Biochemist: The target is the signal recognition particle 19 kDa protein from Caldiarchaeum subterraneum.

Target sequence: MIRREGLILWPVYFDSKSSRKQGRRVSRGLAVQRPSADDLAAACRRLGYEVEKNDAAYPRRWSRRTGYVVVKPRPKISKNMFLKMVAEELRKHGK

Starting nanobody, numbered sequentially along the chain: QWQLVESGGGLVQAGGSLRLSCTASGFTSAPHMMGWYRQTAGNEREWVALIMKDGDASYADSVKGRFTISRDNAKNTVYLQMNSLKPEDTAVYYCTAFYEKPDGYTYMYWGQGTPVTVSS

The predicted pose of the binder on its target:
């Protein structure tokens, strides 16, 4: 039996200190410096999603064991739009 | 139908070795990432290792130098070579796969688990 979790997001997707080969998925102009799984979870919760954190190190950034988040429910918008919304919310973290 | 099937678990004495395998079937392409978690009774699942399609890997500190993860993309199979086993490695080992669907989002899938017992 296969159990499917919610949508998976890694902090490296949003990390200005990571190349796209290392896992960044938003432009460097939208990214933030060294986001944590806690930062990502808080941003997604502020956007109205349920969020769980799980442990792991992203293989291409193995020296930073950030974990990742599971987001529920699946967003109704495109992945690119959702990542942009999350990136913008992360940038507000300085408040 | 989508399946992750683990094998290779069993009973082994401390200092011994085991090799776990997990085959992903029903996927149209190789998963973006595969890996292993483990769980003891009454505890949350503990991360062990992850591996990318190109072979880049990460490990929990507790297993570095003793465990090696590898994969065969043609067979959609991930392996965990476990050497220098300790009683603390006793757990049910779960295979996982991270698969990017056509909608662009990444989803995580779990196997049923294979028990490993390391006796002192």
């Amino acid at each position: 039996m296969i159990r499917r979790e919610g949508l998976i997001l890694w902090p490296v997707y949003f990390d200005s200190k990571s190349s796209r080969k290392q896992g960044r998925r938003v432009s460097r102009g939208l990214a933030v410096q060294r986001p944590s799984a806690d930062d990502l979870a808080a941003a997604c919760r502020r956007l109205g999603y349920e969020v769980e954190k799980n442990d792991a190190a992203y293989p291409r950034r193995w020296s930073r064991r950030t974990g990742y988040v599971v987001v529920k429910p699946r967003p109704k918008i495109s992945k690119n739009m959702f990542l942009k919304m999350v990136a913008e919310e992360l940038r507000k973290h300085g408040k | 139908q989508w399946q992750l099937v683990e094998s290779g678990g069993g009973l082994v004495q401390a200092g011994g070795s085991l090799r776990l395998s997990c085959t992903a079937s029903g996927f149209t392409s190789a998963p973006h990432m595969m890996g292993w978690y483990r769980q003891t009774a009454g505890n949350e699942r503990e991360w062990v290792a992850l591996i990318m399609k190109d072979g880049d890997a990460s490990y929990a500190d507790s297993v570095k130098g003793r465990f090696t993860i590898s994969r065969d993309n043609a067979k959609n199979t991930v392996y965990l070579q476990m050497n220098s086993l300790k009683p603390e490695d006793t757990a049910v080992y779960y295979c996982t796969a991270f698969y990017e669907k056509p909608d662009g989002y990444t989803y995580m899938y779990w196997g049923q688990g294979t028990p490993v017992t390391v006796s002192s």

Structural biologist: All structures and effects on binding here come from computed models of the complex, not from measurements.

Biochemist: What does S58D+G104Y do to the starting binder?

Structural biologist: Predicted affinity decreases sharply. Binder S58, in CDR2, hydrogen-bonds to the backbone of target A57 and sits against A57 and W62, while binder G104, in CDR3, only grazes target K79. The candidate cannot be placed reliably, so its new contacts are unknown, and either mutation could be responsible.

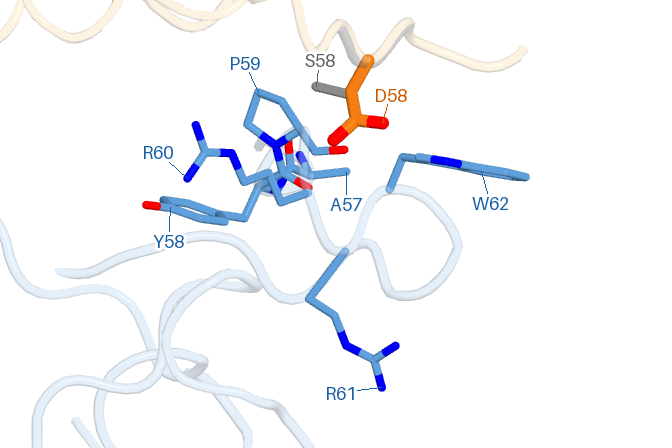
S58D laid onto the earlier pose, with the old side chain gray, the new one orange, and target residues including A57 and W62 blue. Here and below, any dashes link polar atoms that lie close in one sampled model; the text goes by what most predictions agree on, which may be fewer bonds.

Biochemist: How does F98D+Y107T compare with the start?

Structural biologist: It is a far poorer predicted binder. In the starting CDR3, F98 rests on target I8, W10 and Y68, and binder Y107 hydrogen-bonds to target R74. No dependable pose emerges afterward. A carboxylate probably suits that hydrophobic patch badly, though the two mutations are not separated.

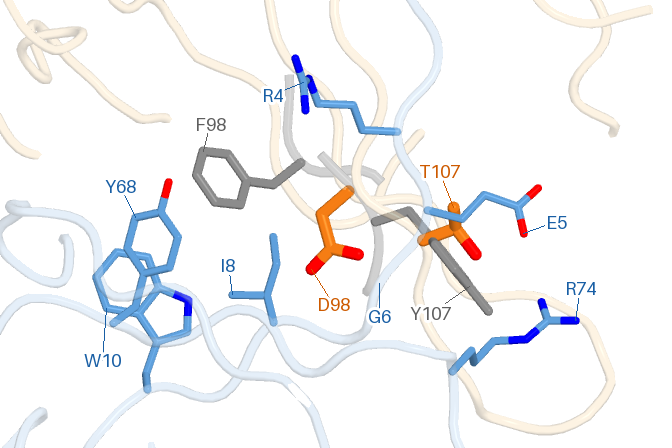
F98D+Y107T near target I8, W10, Y68 and R74.

Biochemist: What about M52K?

Structural biologist: That is expected to reduce affinity greatly. Binder M52, in CDR2, lies against target Y58, P59 and R60. The lysine candidate's placement is uncertain, but it plausibly suffers from bringing a positive charge toward R60 where a neutral side chain fits.

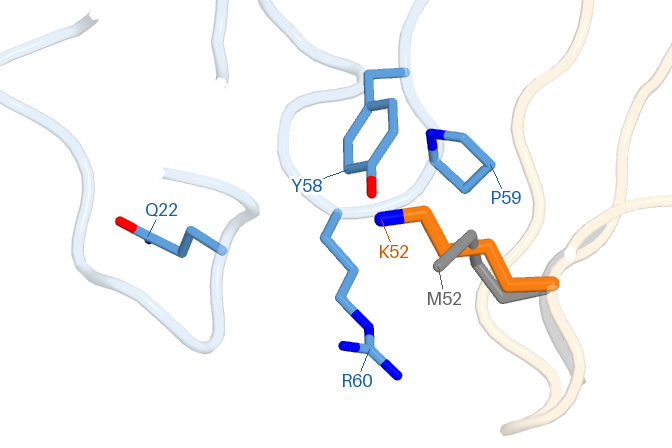
M52K laid onto the earlier pose, beside target Y58, P59 and R60.

Biochemist: And T106Y, in CDR3?

Structural biologist: Predicted affinity decreases. Binder T106 nestles against target I8, and their backbones share a hydrogen bond. With tyrosine, the binding arrangement is unresolved. Beta-branched threonine favors an extended backbone, and a bulky ring in its place may disturb that pairing.

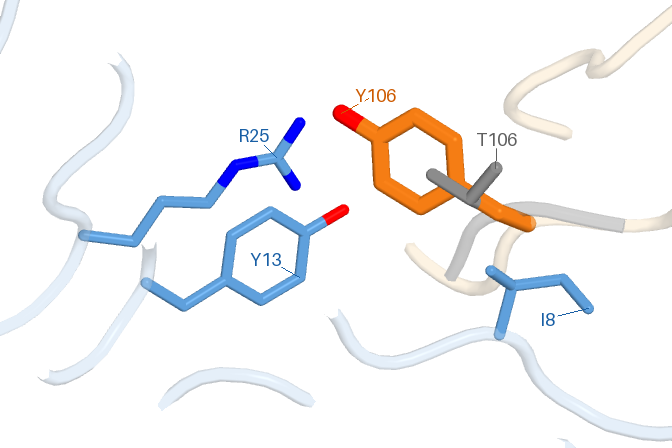
T106Y laid onto the earlier pose, with target I8, Y13 and R25.

Biochemist: What happens with S58R?

Structural biologist: This is a much poorer predicted binder. The model no longer settles on a pose. Arginine is probably too long for the spot where serine reaches the backbone of target A57, and nearby target R60 may repel it.

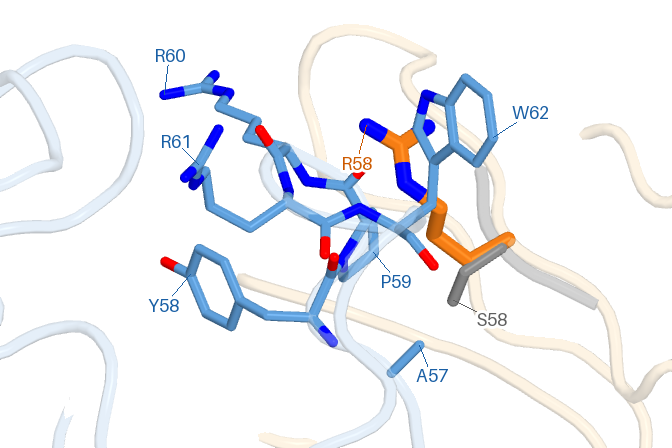
S58R laid onto the earlier pose, near target A57, R60 and W62.

Biochemist: How does M52D+S58F fare?

Structural biologist: Predicted affinity decreases steeply. Both original side chains meet the target loop from A57 to W62, and their replacements yield no trustworthy contacts. Aspartate gives up methionine's nonpolar surface, while phenylalanine adds bulk and lacks serine's hydroxyl. Either or both could matter.

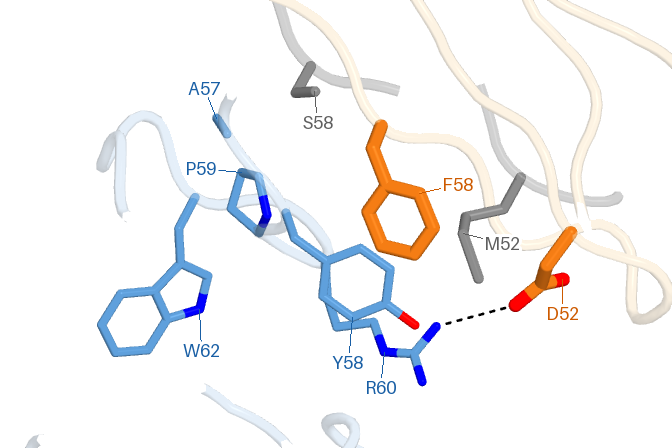
M52D+S58F beside target A57, Y58, P59, R60 and W62.

Biochemist: What comes of L50W+I51Y, also in CDR2?

Structural biologist: The pair is expected to reduce affinity severely. Binder L50 fits against target W10, A56 and P59, whereas binder I51 hardly reaches P59. Tryptophan might overfill the leucine site, but without a reliable pose or separate mutations, that remains a guess.

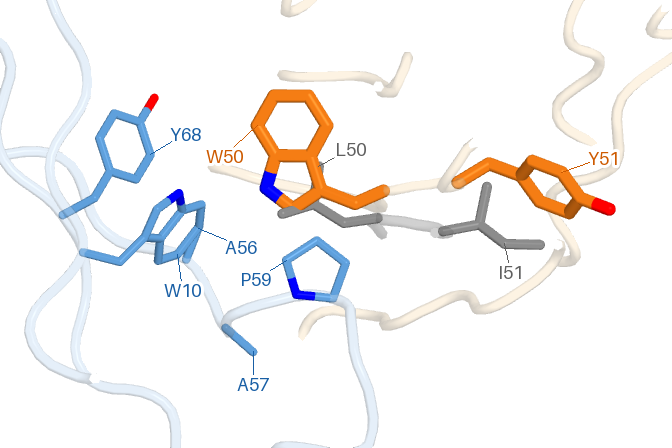
L50W+I51Y with target W10, A56 and P59.

Biochemist: What does S58T do?

Structural biologist: It makes a far poorer predicted binder, with no well-defined pose. Threonine retains a hydroxyl that could bond to the backbone of target A57, so that group alone seems insufficient. The extra methyl may crowd the site or turn the hydroxyl away.

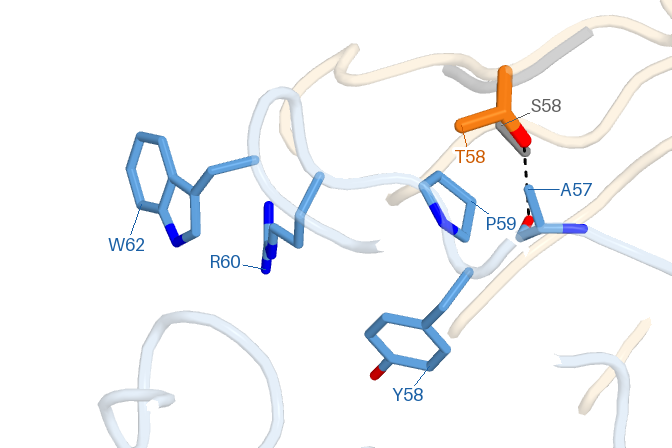
S58T near target A57, P59 and W62.

Biochemist: And S58M?

Structural biologist: Again, predicted affinity decreases greatly, and the complex is uncertain. Methionine is flexible, but it is larger than serine and its side chain cannot donate a hydrogen bond. Taken together, the mutations here suggest a tight fit for serine against target A57 and W62.

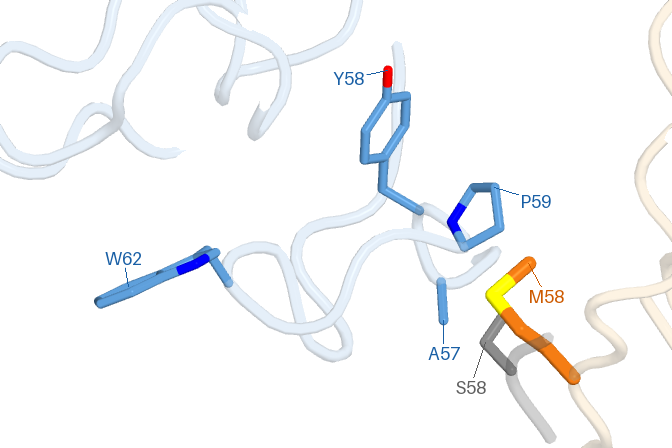
S58M beside target A57, Y58, P59 and W62.

Biochemist: What is the effect of E100D+Y109F, in CDR3?

Structural biologist: Predicted affinity is about unchanged, so the start remains the running best. Binder E100 forms a salt bridge with target K79, and binder Y109 brushes target R3 and R4. Neither replacement keeps a consistent contact, which suggests that those interactions contribute little.

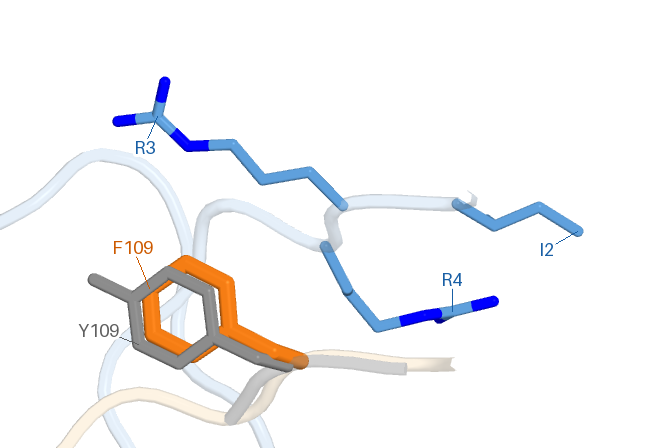
Y109F near target I2, R3 and R4.

Biochemist: How about I51Y+D103Y?

Structural biologist: That candidate is a much poorer predicted binder. Binder D103, in CDR3, leans on target R74 and forms a salt bridge that tyrosine cannot reproduce. Binder I51 scarcely meets target P59 but might support the shape of CDR2. The new contacts are unresolved, and neither mutation appears alone, so the cause stays open.

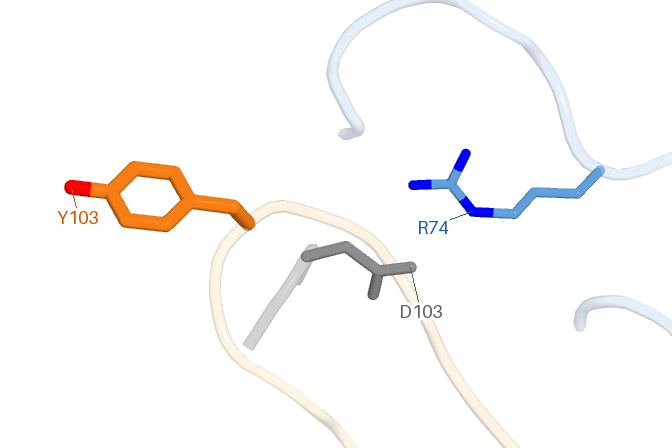
D103Y laid onto the earlier pose, beside target R74.

Biochemist: What does Y105V give?

Structural biologist: A large decrease in predicted affinity. Binder Y105, in CDR3, lies among target L7, R74, P75, S78, K79 and F82, and hydrogen-bonds to the backbone of I77 and S78. No convincing pose remains with valine, which is probably too short to fill the ring's space.

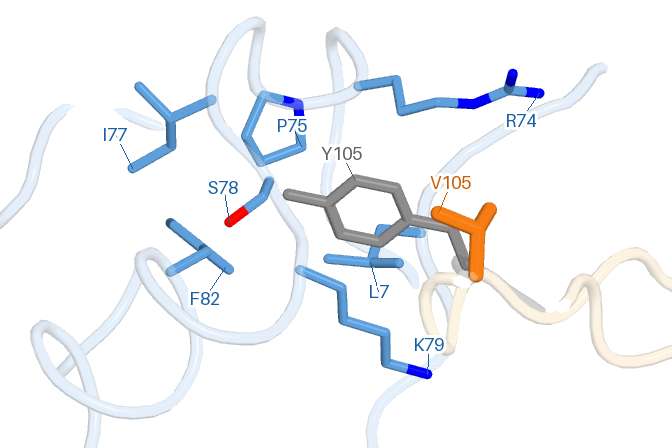
Y105V amid target residues including L7, P75, K79 and F82.

Biochemist: What about D56Q, in CDR2?

Structural biologist: It is expected to enhance affinity, and the candidate becomes the running best. Binder D56 touches target R60 and forms a salt bridge with it. Glutamine gives up that bridge but lies against both target P59 and R60. The broader packing may outweigh the charge pair, and a neutral amide is generally easier to withdraw from water than a carboxylate.

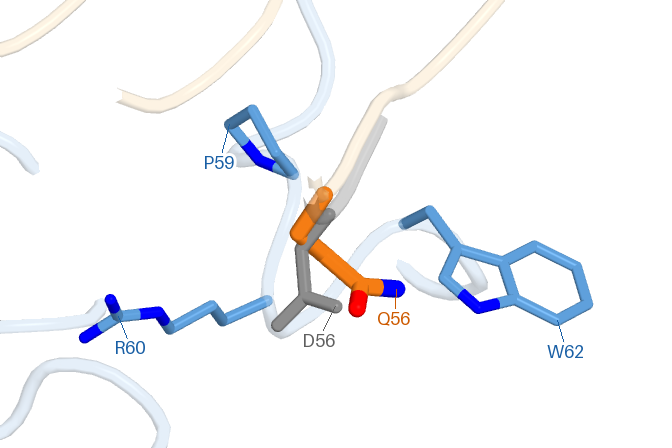
D56Q beside target P59, R60 and W62.

Biochemist: With D56Q carried forward, what does M33E do?

Structural biologist: Predicted affinity decreases drastically. Binder M33, in CDR1, sits against target W10, Y58 and P59. The glutamate candidate has no reliable placement. A likely reason is that those rings offer a nonpolar surface with little to compensate a buried negative charge.

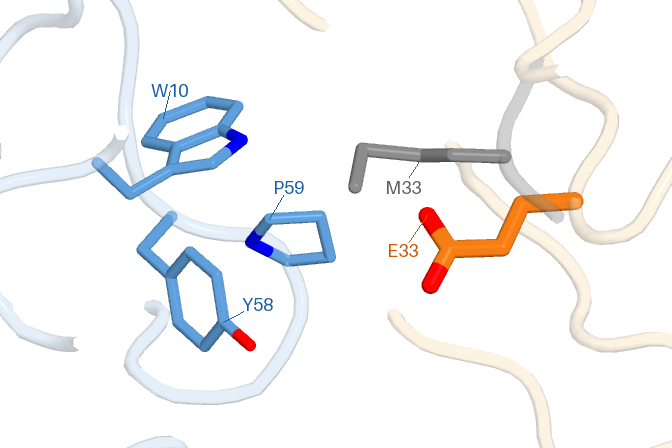
M33E with target W10, Y58 and P59.

Biochemist: Where does E100Y+Y109I stand against the running best?

Structural biologist: It is a comparable predicted binder, and neither mutation is kept. Binder position 100 trades its salt bridge with target K79 for a hydrogen bond to target R25. Binder position 109 stays at the fringe, skimming target E5 as tyrosine and R4 as isoleucine. Binder Y107 also loses its hydrogen bond to target R74. These contacts may be minor, or the gains and losses may cancel.

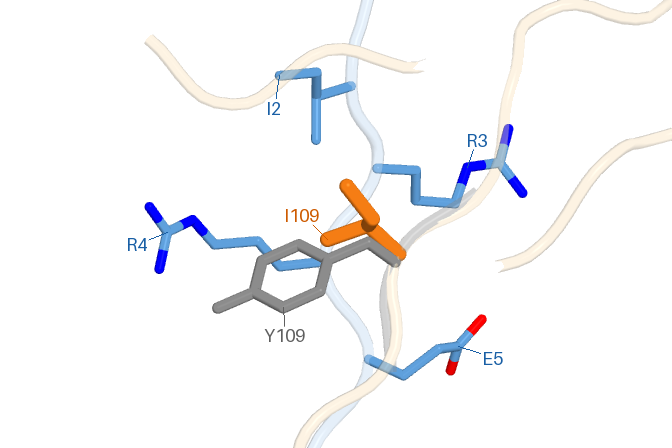
Y109I near target I2, R3, R4 and E5.

Biochemist: How does F98Y turn out?

Structural biologist: It is a poorer predicted binder than the running best. Tyrosine stays against target I8 and hydrogen-bonds to Y68, but loses phenylalanine's packing with W10 and Y68. Elsewhere, binder S58 no longer rests on target W62, binder Y105 comes away from target F82, and binder R45 approaches the like charge of target R4. Accommodating the hydroxyl may shift the wider interface.

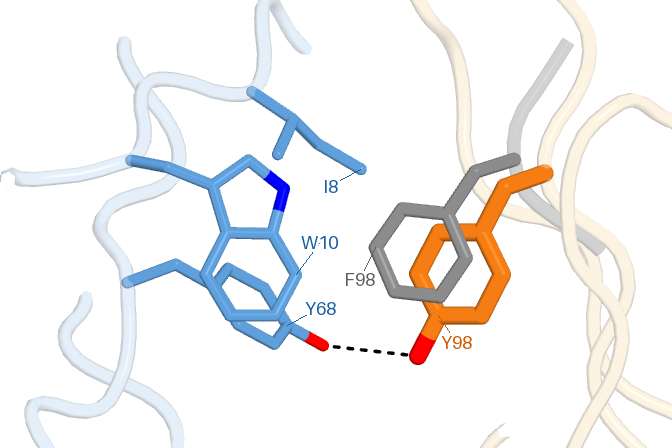
F98Y beside target I8, W10 and Y68.

Biochemist: And what happens with Y105F?

Structural biologist: Predicted affinity increases, making D56Q+Y105F the running best. The ring keeps its contacts with target L7, P75, S78, K79 and F82, while the hydrogen bonds that tyrosine makes to the backbone of I77, S78 and K79 in the D56Q design disappear. Target K79 also loses its salt bridge with binder E100 and its hydrogen bond to the backbone of binder G104.

Those losses do not themselves explain the gain. Perhaps the hydroxyl's bonds fail to repay the cost of removing it from water. Set beside Y105V, the result suggests that the ring is what this pocket needs.

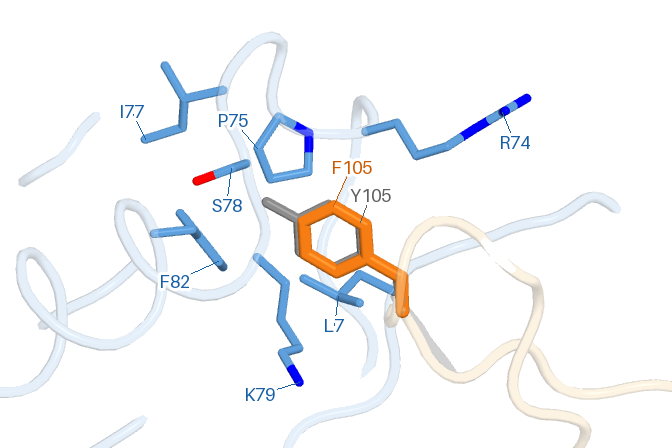
Y105F among target L7, P75, I77, S78, K79 and F82.

Biochemist: On that background, what does M52K+Y107F do?

Structural biologist: It is expected to reduce affinity by a wide margin. In the running best, binder M52 rests on target P59 and binder Y107 on target E5. Where their replacements sit is unclear. M52K alone already gives a large predicted loss, so it is the likelier cause, and the effect of Y107F cannot be read from this pair.

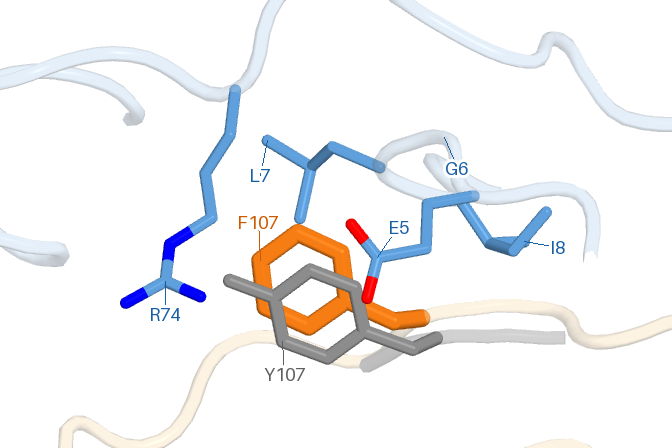
Y107F near target E5, L7, I8 and R74.

Biochemist: What about Y107R+M108Q, in CDR3?

Structural biologist: This is a better predicted binder and takes over as the running best. Binder position 107 moves from target E5 to lie against target L7, although the arginine comes close to the positive charge of target R74. At binder position 108, glutamine preserves methionine's packing with target I8 and Y68 and adds a hydrogen bond to Y68. The new contacts may outweigh any repulsion, but neither mutation can be credited separately.

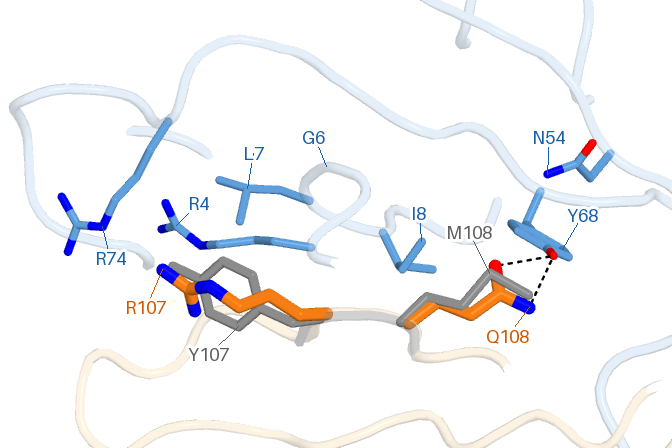
Y107R+M108Q with target L7, I8, Y68 and R74.

Biochemist: Which design is best overall?

Structural biologist: The one carrying D56Q+Y105F+Y107R+M108Q. It is a far better predicted binder than the start, and its interface is modelled with confidence.

Final sequence: QWQLVESGGGLVQAGGSLRLSCTASGFTSAPHMMGWYRQTAGNEREWVALIMKDGQASYADSVKGRFTISRDNAKNTVYLQMNSLKPEDTAVYYCTAFYEKPDGFTRQYWGQGTPVTVSS

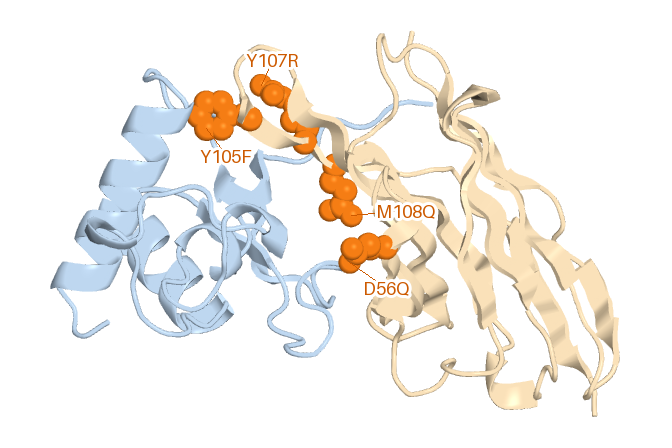
The whole final complex, with the target pale blue, the binder pale orange, and the side chains that differ from the start as orange spheres.

Biochemist: So what does this target want from a binder?

Structural biologist: The predictions favor a well-fitted nonpolar core over target I8, W10, Y58, P59 and Y68, supplied by binder M33, L50, M52 and F98. Beside it, they favor serine at binder position 58, small enough to sit against target W62 while bonding to the backbone of A57. In CDR3, they prefer phenylalanine at 105, in the pocket around target L7, P75 and F82, and threonine at 106, paired with the backbone of target I8.

Around that core, the favored design has glutamine at 56 against target R60, and the combination of R107 and Q108 against target L7, I8 and Y68. It retains salt bridges from binder D54 to target R60 and from binder D103 to target R74, along with framework contacts from Y37 and W47, though no candidate isolates their contributions. Binder positions 100 and 109 appear tolerant.

The predictions argue against putting charge on the nonpolar surface, as with M33E or M52K, against anything larger than serine at 58, and against shrinking the ring at 105 or adding one at 106. They also disfavor a ring hydroxyl at 98 or 105, even though it forms hydrogen bonds. On this surface, preserving close packing appears to matter more than adding a polar contact.